# Editing an antibody Fv against an actinomycete N-acetyltransferase

The target is an N-acetyltransferase from Actinomycetes: MTSQGTEESGTSDVSVTNDEAGQQYTASLDGESVGTAAYERSGDSIVFTHTVVEPAAEGRGVGSALVRHALDEAREQQLTVVPKCQFVAAYIERHPEYQDLTN

The starting Fv, numbered sequentially along its heavy chain (HC) and light chain (LC), is: VH: EVQLVESGGGLVQPGGSLRLSCEASEIDFNDEAYNWVRQAPGKGLEWVSIITDAGYTQYADSVKGRFTISRDNSKNTMYLQMNSLRAEDTAVYYCAREDLGIPLAFWGQGTLVTVSS VL: QSVLTQPPSVSAAPGQKVTISCSGSSSNIGSMFVSWYQQLPGTAPKLLIYDDSNRLSGIPDRFSGSKSGTSATLGITGLQTGDEADYYCGTWDTSLHGDVFGGGTKLTVL

Co-folded model of the target and the binder:
Amino acid sequence: MTSQGTEESGTSDVSVTNDEAGQQYTASLDGESVGTAAYERSGDSIVFTHTVVEPAAEGRGVGSALVRHALDEAREQQLTVVPKCQFVAAYIERHPEYQDLTN
Amino acid sequence: EVQLVESGGGLVQPGGSLRLSCEASEIDFNDEAYNWVRQAPGKGLEWVSIITDAGYTQYADSVKGRFTISRDNSKNTMYLQMNSLRAEDTAVYYCAREDLGIPLAFWGQGTLVTVSS
Amino acid sequence: QSVLTQPPSVSAAPGQKVTISCSGSSSNIGSMFVSWYQQLPGTAPKLLIYDDSNRLSGIPDRFSGSKSGTSATLGITGLQTGDEADYYCGTWDTSLHGDVFGGGTKLTVL
Repeated sequence: MTSQGTEESGTSDVSVTNDEAGQQYTASLDGESVGTAAYERSGDSIVFTHTVVEPAAEGRGVGSALVRHALDEAREQQLTVVPKCQFVAAYIERHPEYQDLTN
Repeated sequence: EVQLVESGGGLVQPGGSLRLSCEASEIDFNDEAYNWVRQAPGKGLEWVSIITDAGYTQYADSVKGRFTISRDNSKNTMYLQMNSLRAEDTAVYYCAREDLGIPLAFWGQGTLVTVSS
Repeated sequence: QSVLTQPPSVSAAPGQKVTISCSGSSSNIGSMFVSWYQQLPGTAPKLLIYDDSNRLSGIPDRFSGSKSGTSATLGITGLQTGDEADYYCGTWDTSLHGDVFGGGTKLTVL
């Protein structure tokens, strides 16, 4: 049984991790850091303050990947999200399933 | 590659109903938001509806109360139930998919709905 | 009438440059990100630009997007005859709670 095709279509190359020491989510593409979503923790709240995406990562959806990952993790940790960053605010506007996080 | 195939279009009388389908070819169907966008003959694009991966929906004011978007994740298919159809609903209806948060990143080829007596 | 305003047509010779404007309001372009779509004759729309200025993978860098205030612009340099198409701007509108589009701009390459 071969479970491995030769195709890699349908798999995202963007990976996101939480750099807790730096207080930011970091997106990587092909092993290179290409974007960050900075935050500040305040008790049970996470305040997203700034999102930076490197121009070299154009066309890969880095900003949206950062925001999706960060919001899913905030839900997992039962945090209240304060979207001071335009990327986060715009994403929530289009995906109202995250609006319960912004009480 | 992502492929979106719409079906279910046809000729219908005013006041009638149709159900459109959009079948997706990718295994991550459950993780993405899907949209219907329509284009009347010779006219521009008009957004109709969205359904998110979590099942939340929004509708253009012009279709609220008459159209219902839904999804069946086991069939990788999104639907648009169109009731109380009017002449101004005549259009090509496109399925469009979000890709990792990029809105309307992939489009199908469309299915024609004609509402005429 | 479309929510976003675009010129109905633009034209230029091969090799030249054009810009296509898209005018909106604080509830759409002024607060949400703009996308640009190309619709070649007889085909479905295709995404070119998202998040105001980001090119989708595979889109040549002679296509560019920018935004200032409540207006957005698509720039196309080095025009080719294959660029003849209708071009639409689109974005989310926070008052209407949905996507809105411009009326489209027909590009003719003479």

Every structure and effect described here comes from computational prediction rather than measurement.

## Design 1

What consequence do HC N30D and LC M32L have for binding? Predicted binding weakens. HC position 30 makes no lasting contact either way. In CDR-L1, LC M32 lies against target A90 and E93, while leucine keeps only A90, perhaps because it lacks methionine's reach.

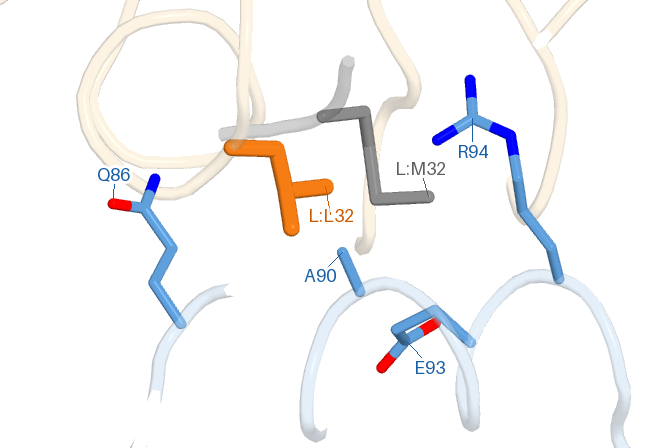
LC M32L near target Q86, A90, E93 and R94, with the old side chain gray, the new one orange and the target blue. Only one of the repeated predictions is pictured each time, with dashes for its possible hydrogen bonds; the discussion ignores those that don't recur across predictions.

## Design 2

In which direction do LC R55S and LC H97L push binding? Downward, the model predicts. LC R55 in CDR-L2 only grazes target E58 and G59, and neither new residue holds a contact. The binder shifts, gaining some contacts but losing others, including HC T52 and HC Y56 packing against target E97. The starting design remains the parent.

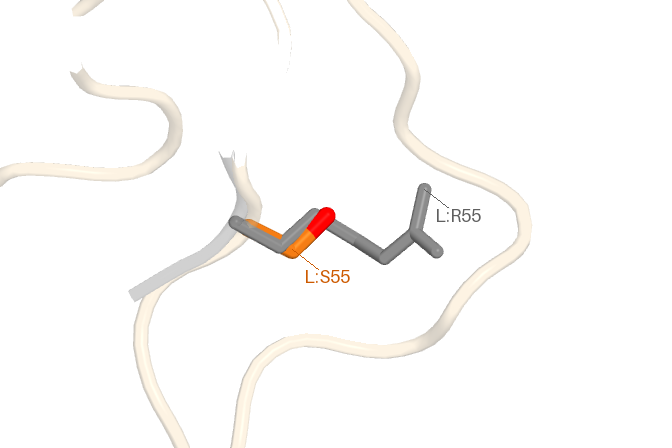
LC R55S, with the old binder overlaid on the new pose and no target residue near enough to draw.

## Design 3

Is the design with LC L56R and LC H97N a stronger binder than the parent? No, it is predicted to be weaker. LC L56 brushes target G59, whereas arginine forms a salt bridge with target E58. However, the binder moves and HC T52 stops packing against target E97. LC position 97 in CDR-L3 stays out of contact, so the cause is unclear.

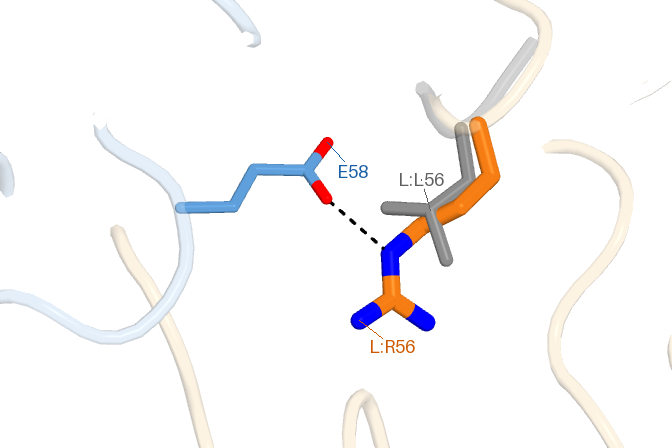
LC L56R beside target E58, with the old binder overlaid on the new pose.

## Design 4

After HC T52M and HC L100F, does the binder hold the target more or less avidly? Far less avidly, the prediction suggests, with no reliable pose. HC T52 in CDR-H2 packs against target H95 and E97 and hydrogen-bonds to E97, which methionine has no hydroxyl to do. HC L100 in CDR-H3 only skims the target. Either larger side chain might crowd the interface.

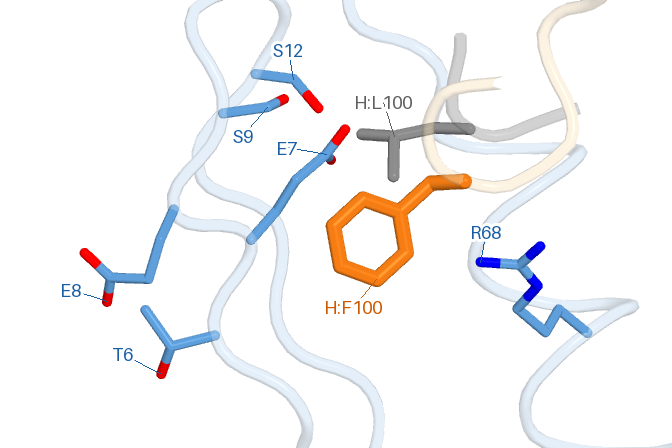
HC L100F with target T6 to S9, S12 and R68.

## Design 5

What do HC A54R and LC W92N do to binding? Predicted binding becomes much weaker, and the complex cannot be placed with confidence. HC A54 rests against target E97, where arginine offers a complementary charge but may not fit. Asparagine, meanwhile, removes the broad LC W92 ring that covers target E93 and R94.

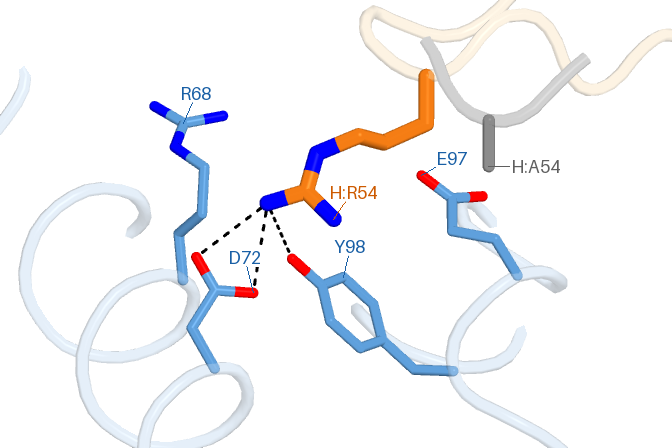
HC A54R with target R68, D72, E97 and Y98.

## Design 6

Which way do LC F33Y and LC T94I move binding? Nowhere much; computed binding stays put, and the parent stands. Tyrosine preserves the packing of LC F33 against helical target residues Q86, F87 and A90, adding a hydrogen bond to the F87 backbone. Isoleucine, like threonine, touches target E93. HC T52 loses its hydrogen bond to target E97, possibly offsetting the gain.

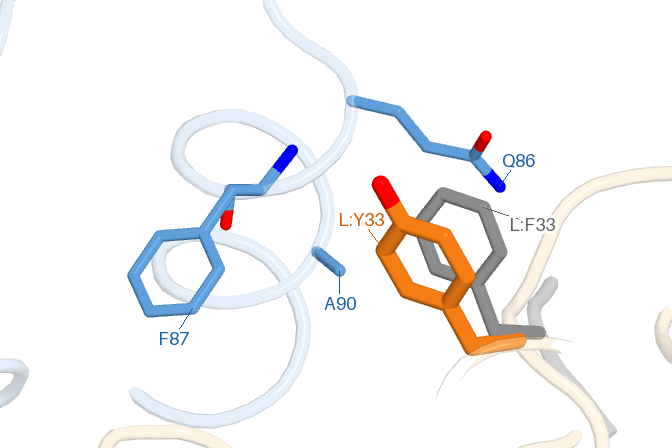
LC F33Y against target Q86, F87 and A90, with the old binder overlaid on the new pose.

## Design 7

Do HC A54T and HC I102L give a stronger binder than the parent? No, a far weaker one is predicted, without a dependable pose. In the parent, HC A54 meets target E97 and HC I102 meets target G61. Such close packing may not tolerate added bulk or a relocated branch, although neither edit is isolated.

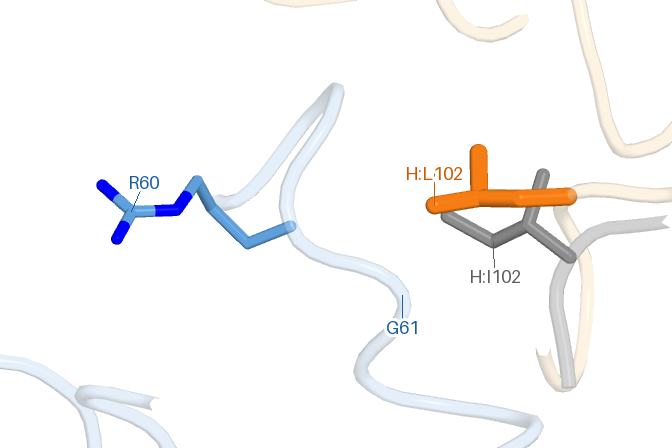
HC I102L near target R60 and G61, overlaid on the parent's pose.

## Design 8

With LC M32Y and LC D99N, is the target bound more or less avidly? Much less avidly in the model, which settles on no convincing pose. Asparagine removes the charge behind the salt bridge from LC D99 to target R94. Tyrosine also puts a rigid ring where flexible methionine fits against target A90 and E93.

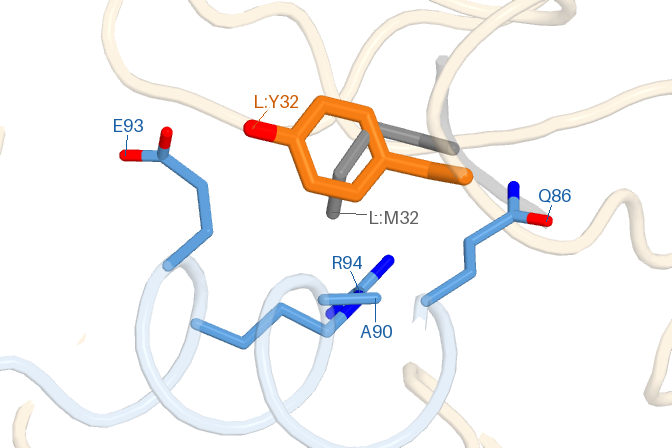
LC M32Y near target Q86, A90, E93 and R94, overlaid on the parent's pose.

## Design 9

How do HC D28V and LC F33L affect binding? Predicted binding is about unchanged, so neither edit is kept. HC position 28 in CDR-H1 gives up a faint contact with target G10. Leucine retains target Q86 but loses F87 and A90, and the binder shifts. The aromatic ring therefore appears dispensable here.

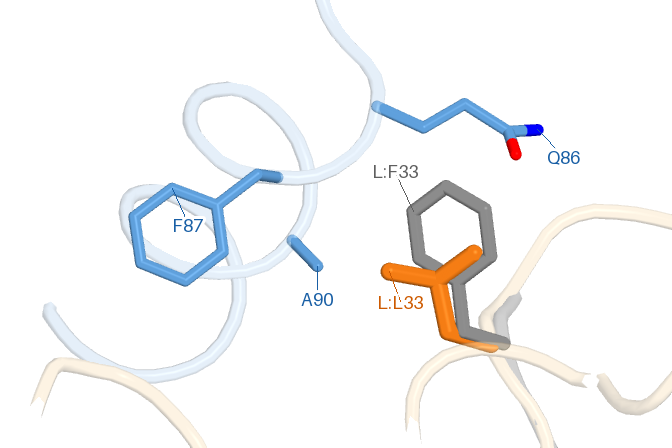
LC F33L near target Q86, F87 and A90, with the old binder overlaid on the new pose.

## Design 10

In which direction do HC E98D and HC P103V, both in CDR-H3, push binding? Upward, by prediction, and this design becomes the parent. HC E98 packs against and hydrogen-bonds to target H95, whereas the shorter aspartate forms a salt bridge with target R94. Valine, like proline, packs against that arginine. HC N35 adds a hydrogen bond to it, and HC Q58 engages target E93 and P96. The richer network around target R94 plausibly explains the gain.

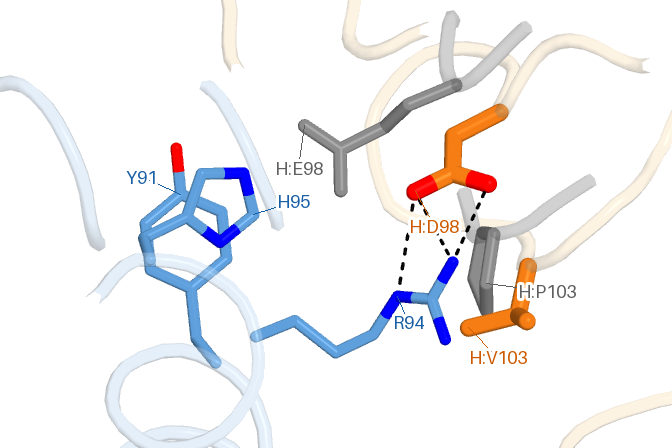
HC E98D and HC P103V with target Y91, R94 and H95.

## Design 11

Does the design with HC L104I and LC L56R bind more strongly than the parent? Yes, much more strongly in the prediction, and it becomes the parent. HC position 104 only grazes target R94 either way. LC L56 has no steady contact, but arginine packs against target E58 and forms a salt bridge with it. As the binder shifts, HC E32, HC D99 and HC I102 gain contacts with target S64, G59 and F87, respectively, while HC V103 loosens from target R94. The same bridge accompanies a loss in design 3, so the surrounding edits evidently matter.

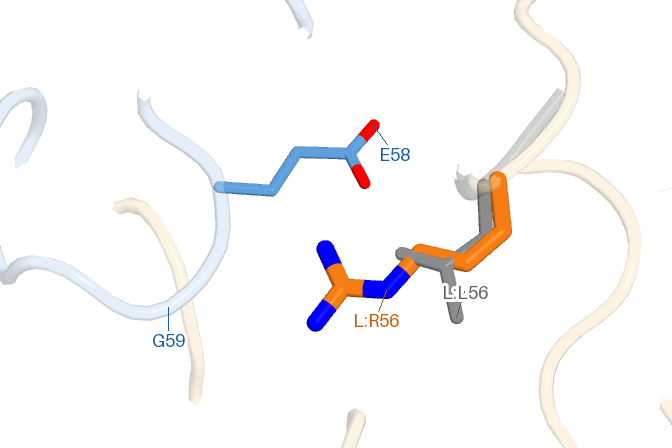
LC L56R with target E58 and G59, with the old binder overlaid on the new pose.

## Design 12

After HC T52I and LC F33R, is binding more or less avid? Far less avid, it seems from the model, and the pose is uncertain. Isoleucine cannot supply threonine's hydrogen bond to target E97. Arginine brings charge to the largely nonpolar patch at target F87 and A90. Either could be responsible.

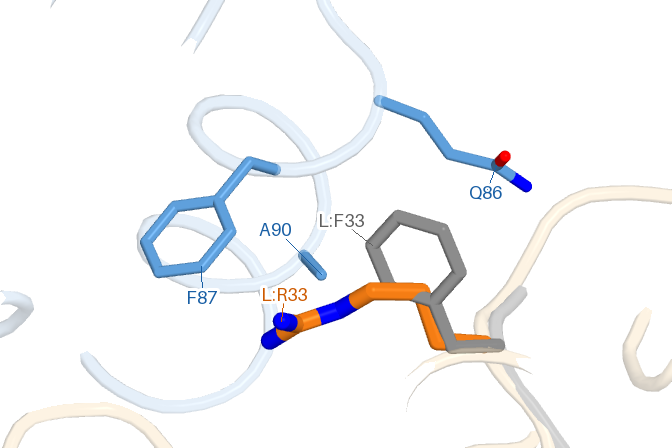
LC F33R near target Q86, F87 and A90, overlaid on the parent's pose.

## Design 13

What consequence do HC D98R and HC V103I have for binding? Predicted binding falls sharply, leaving no trustworthy pose. HC D98 pairs with target R94, so reversing its charge probably turns attraction into repulsion. Isoleucine also adds bulk where valine just brushes that arginine.

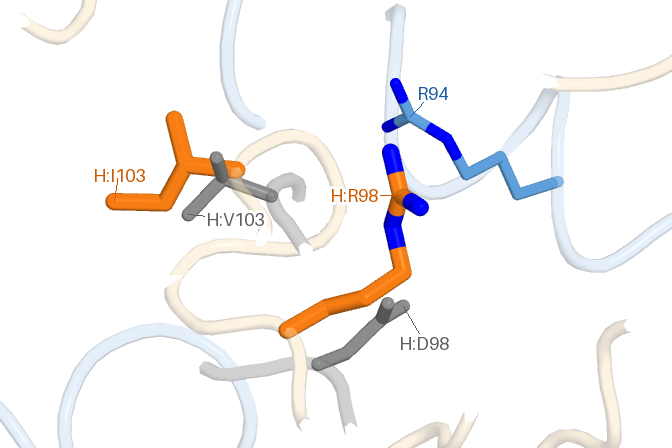
HC D98R and HC V103I beside target R94.

## Design 14

Where do HC V103P and LC R56L push binding? Steeply downward, the model predicts. Proline restores packing against target R94, but leucine loses both the packing and the salt bridge with target E58. Heavy-chain packing against target F87, P96 and E97 also diminishes. This supports the value of HC V103 and LC R56 without separating their contributions.

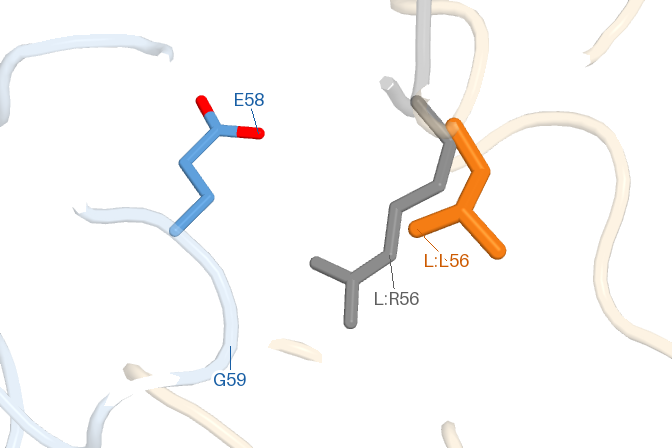
LC R56L near target E58 and G59.

## Design 15

Is the design with HC G101Y and LC F33I stronger than the parent? No, its predicted binding is weaker. The HC G101 backbone hydrogen-bonds to target S64. Tyrosine instead packs against target T51, V52, V53 and F87 and bonds to the T51 and V53 backbones. Isoleucine keeps target Q86 but loses F87 and A90, much as leucine does without penalty in design 9. Light-chain hydrogen bonds to target Q86 and E58 also disappear, perhaps outweighing the new contacts.

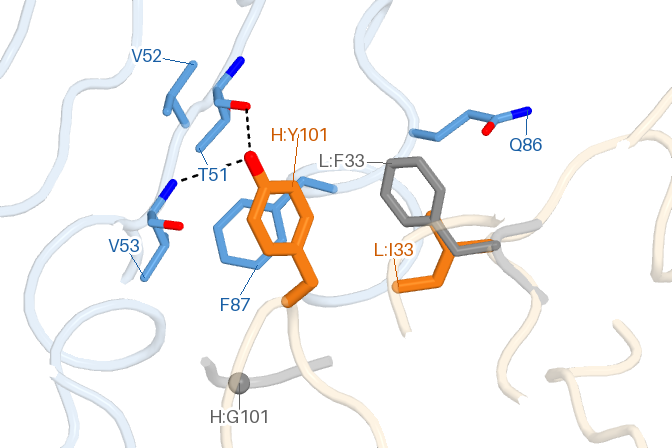
HC G101Y and LC F33I with target T51, V52, V53, Q86 and F87, with the old binder overlaid on the new pose.

## What this target wants

Design 11 is the best overall, carrying HC E98D, HC P103V, HC L104I and LC L56R. Its modelled interface is confident and its predicted binding far exceeds the start's: VH: EVQLVESGGGLVQPGGSLRLSCEASEIDFNDEAYNWVRQAPGKGLEWVSIITDAGYTQYADSVKGRFTISRDNSKNTMYLQMNSLRAEDTAVYYCARDDLGIVIAFWGQGTLVTVSS VL: QSVLTQPPSVSAAPGQKVTISCSGSSSNIGSMFVSWYQQLPGTAPKLLIYDDSNRRSGIPDRFSGSKSGTSATLGITGLQTGDEADYYCGTWDTSLHGDVFGGGTKLTVL

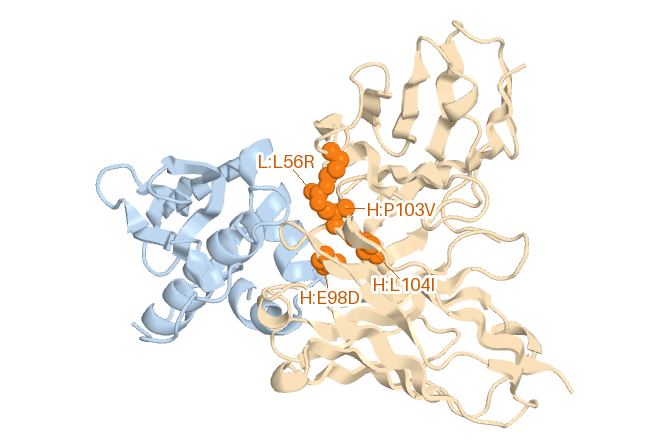
The final complex, with the target pale blue, the binder pale orange and side chains that differ from the start as orange spheres.

The predictions favor complementary charges at two sites: acidic HC D98 and LC D99 for target R94, and basic LC R56 for target E58, the latter alongside HC V103 and HC I104. Along the target helix from Q86 to R94, they favor hydrophobic packing from HC I102, LC M32, LC F33 and LC W92, with tyrosine or leucine tolerated at LC position 33. Small HC T52 and HC A54 suit target E97, and HC G101 suits the backbone contact with target S64.

They disfavor designs that enlarge those small residues, remove or reverse the acids facing target R94, put arginine at LC position 33, or replace LC H97 despite its lack of contact. Because every edit comes paired with another, these preferences remain inferences.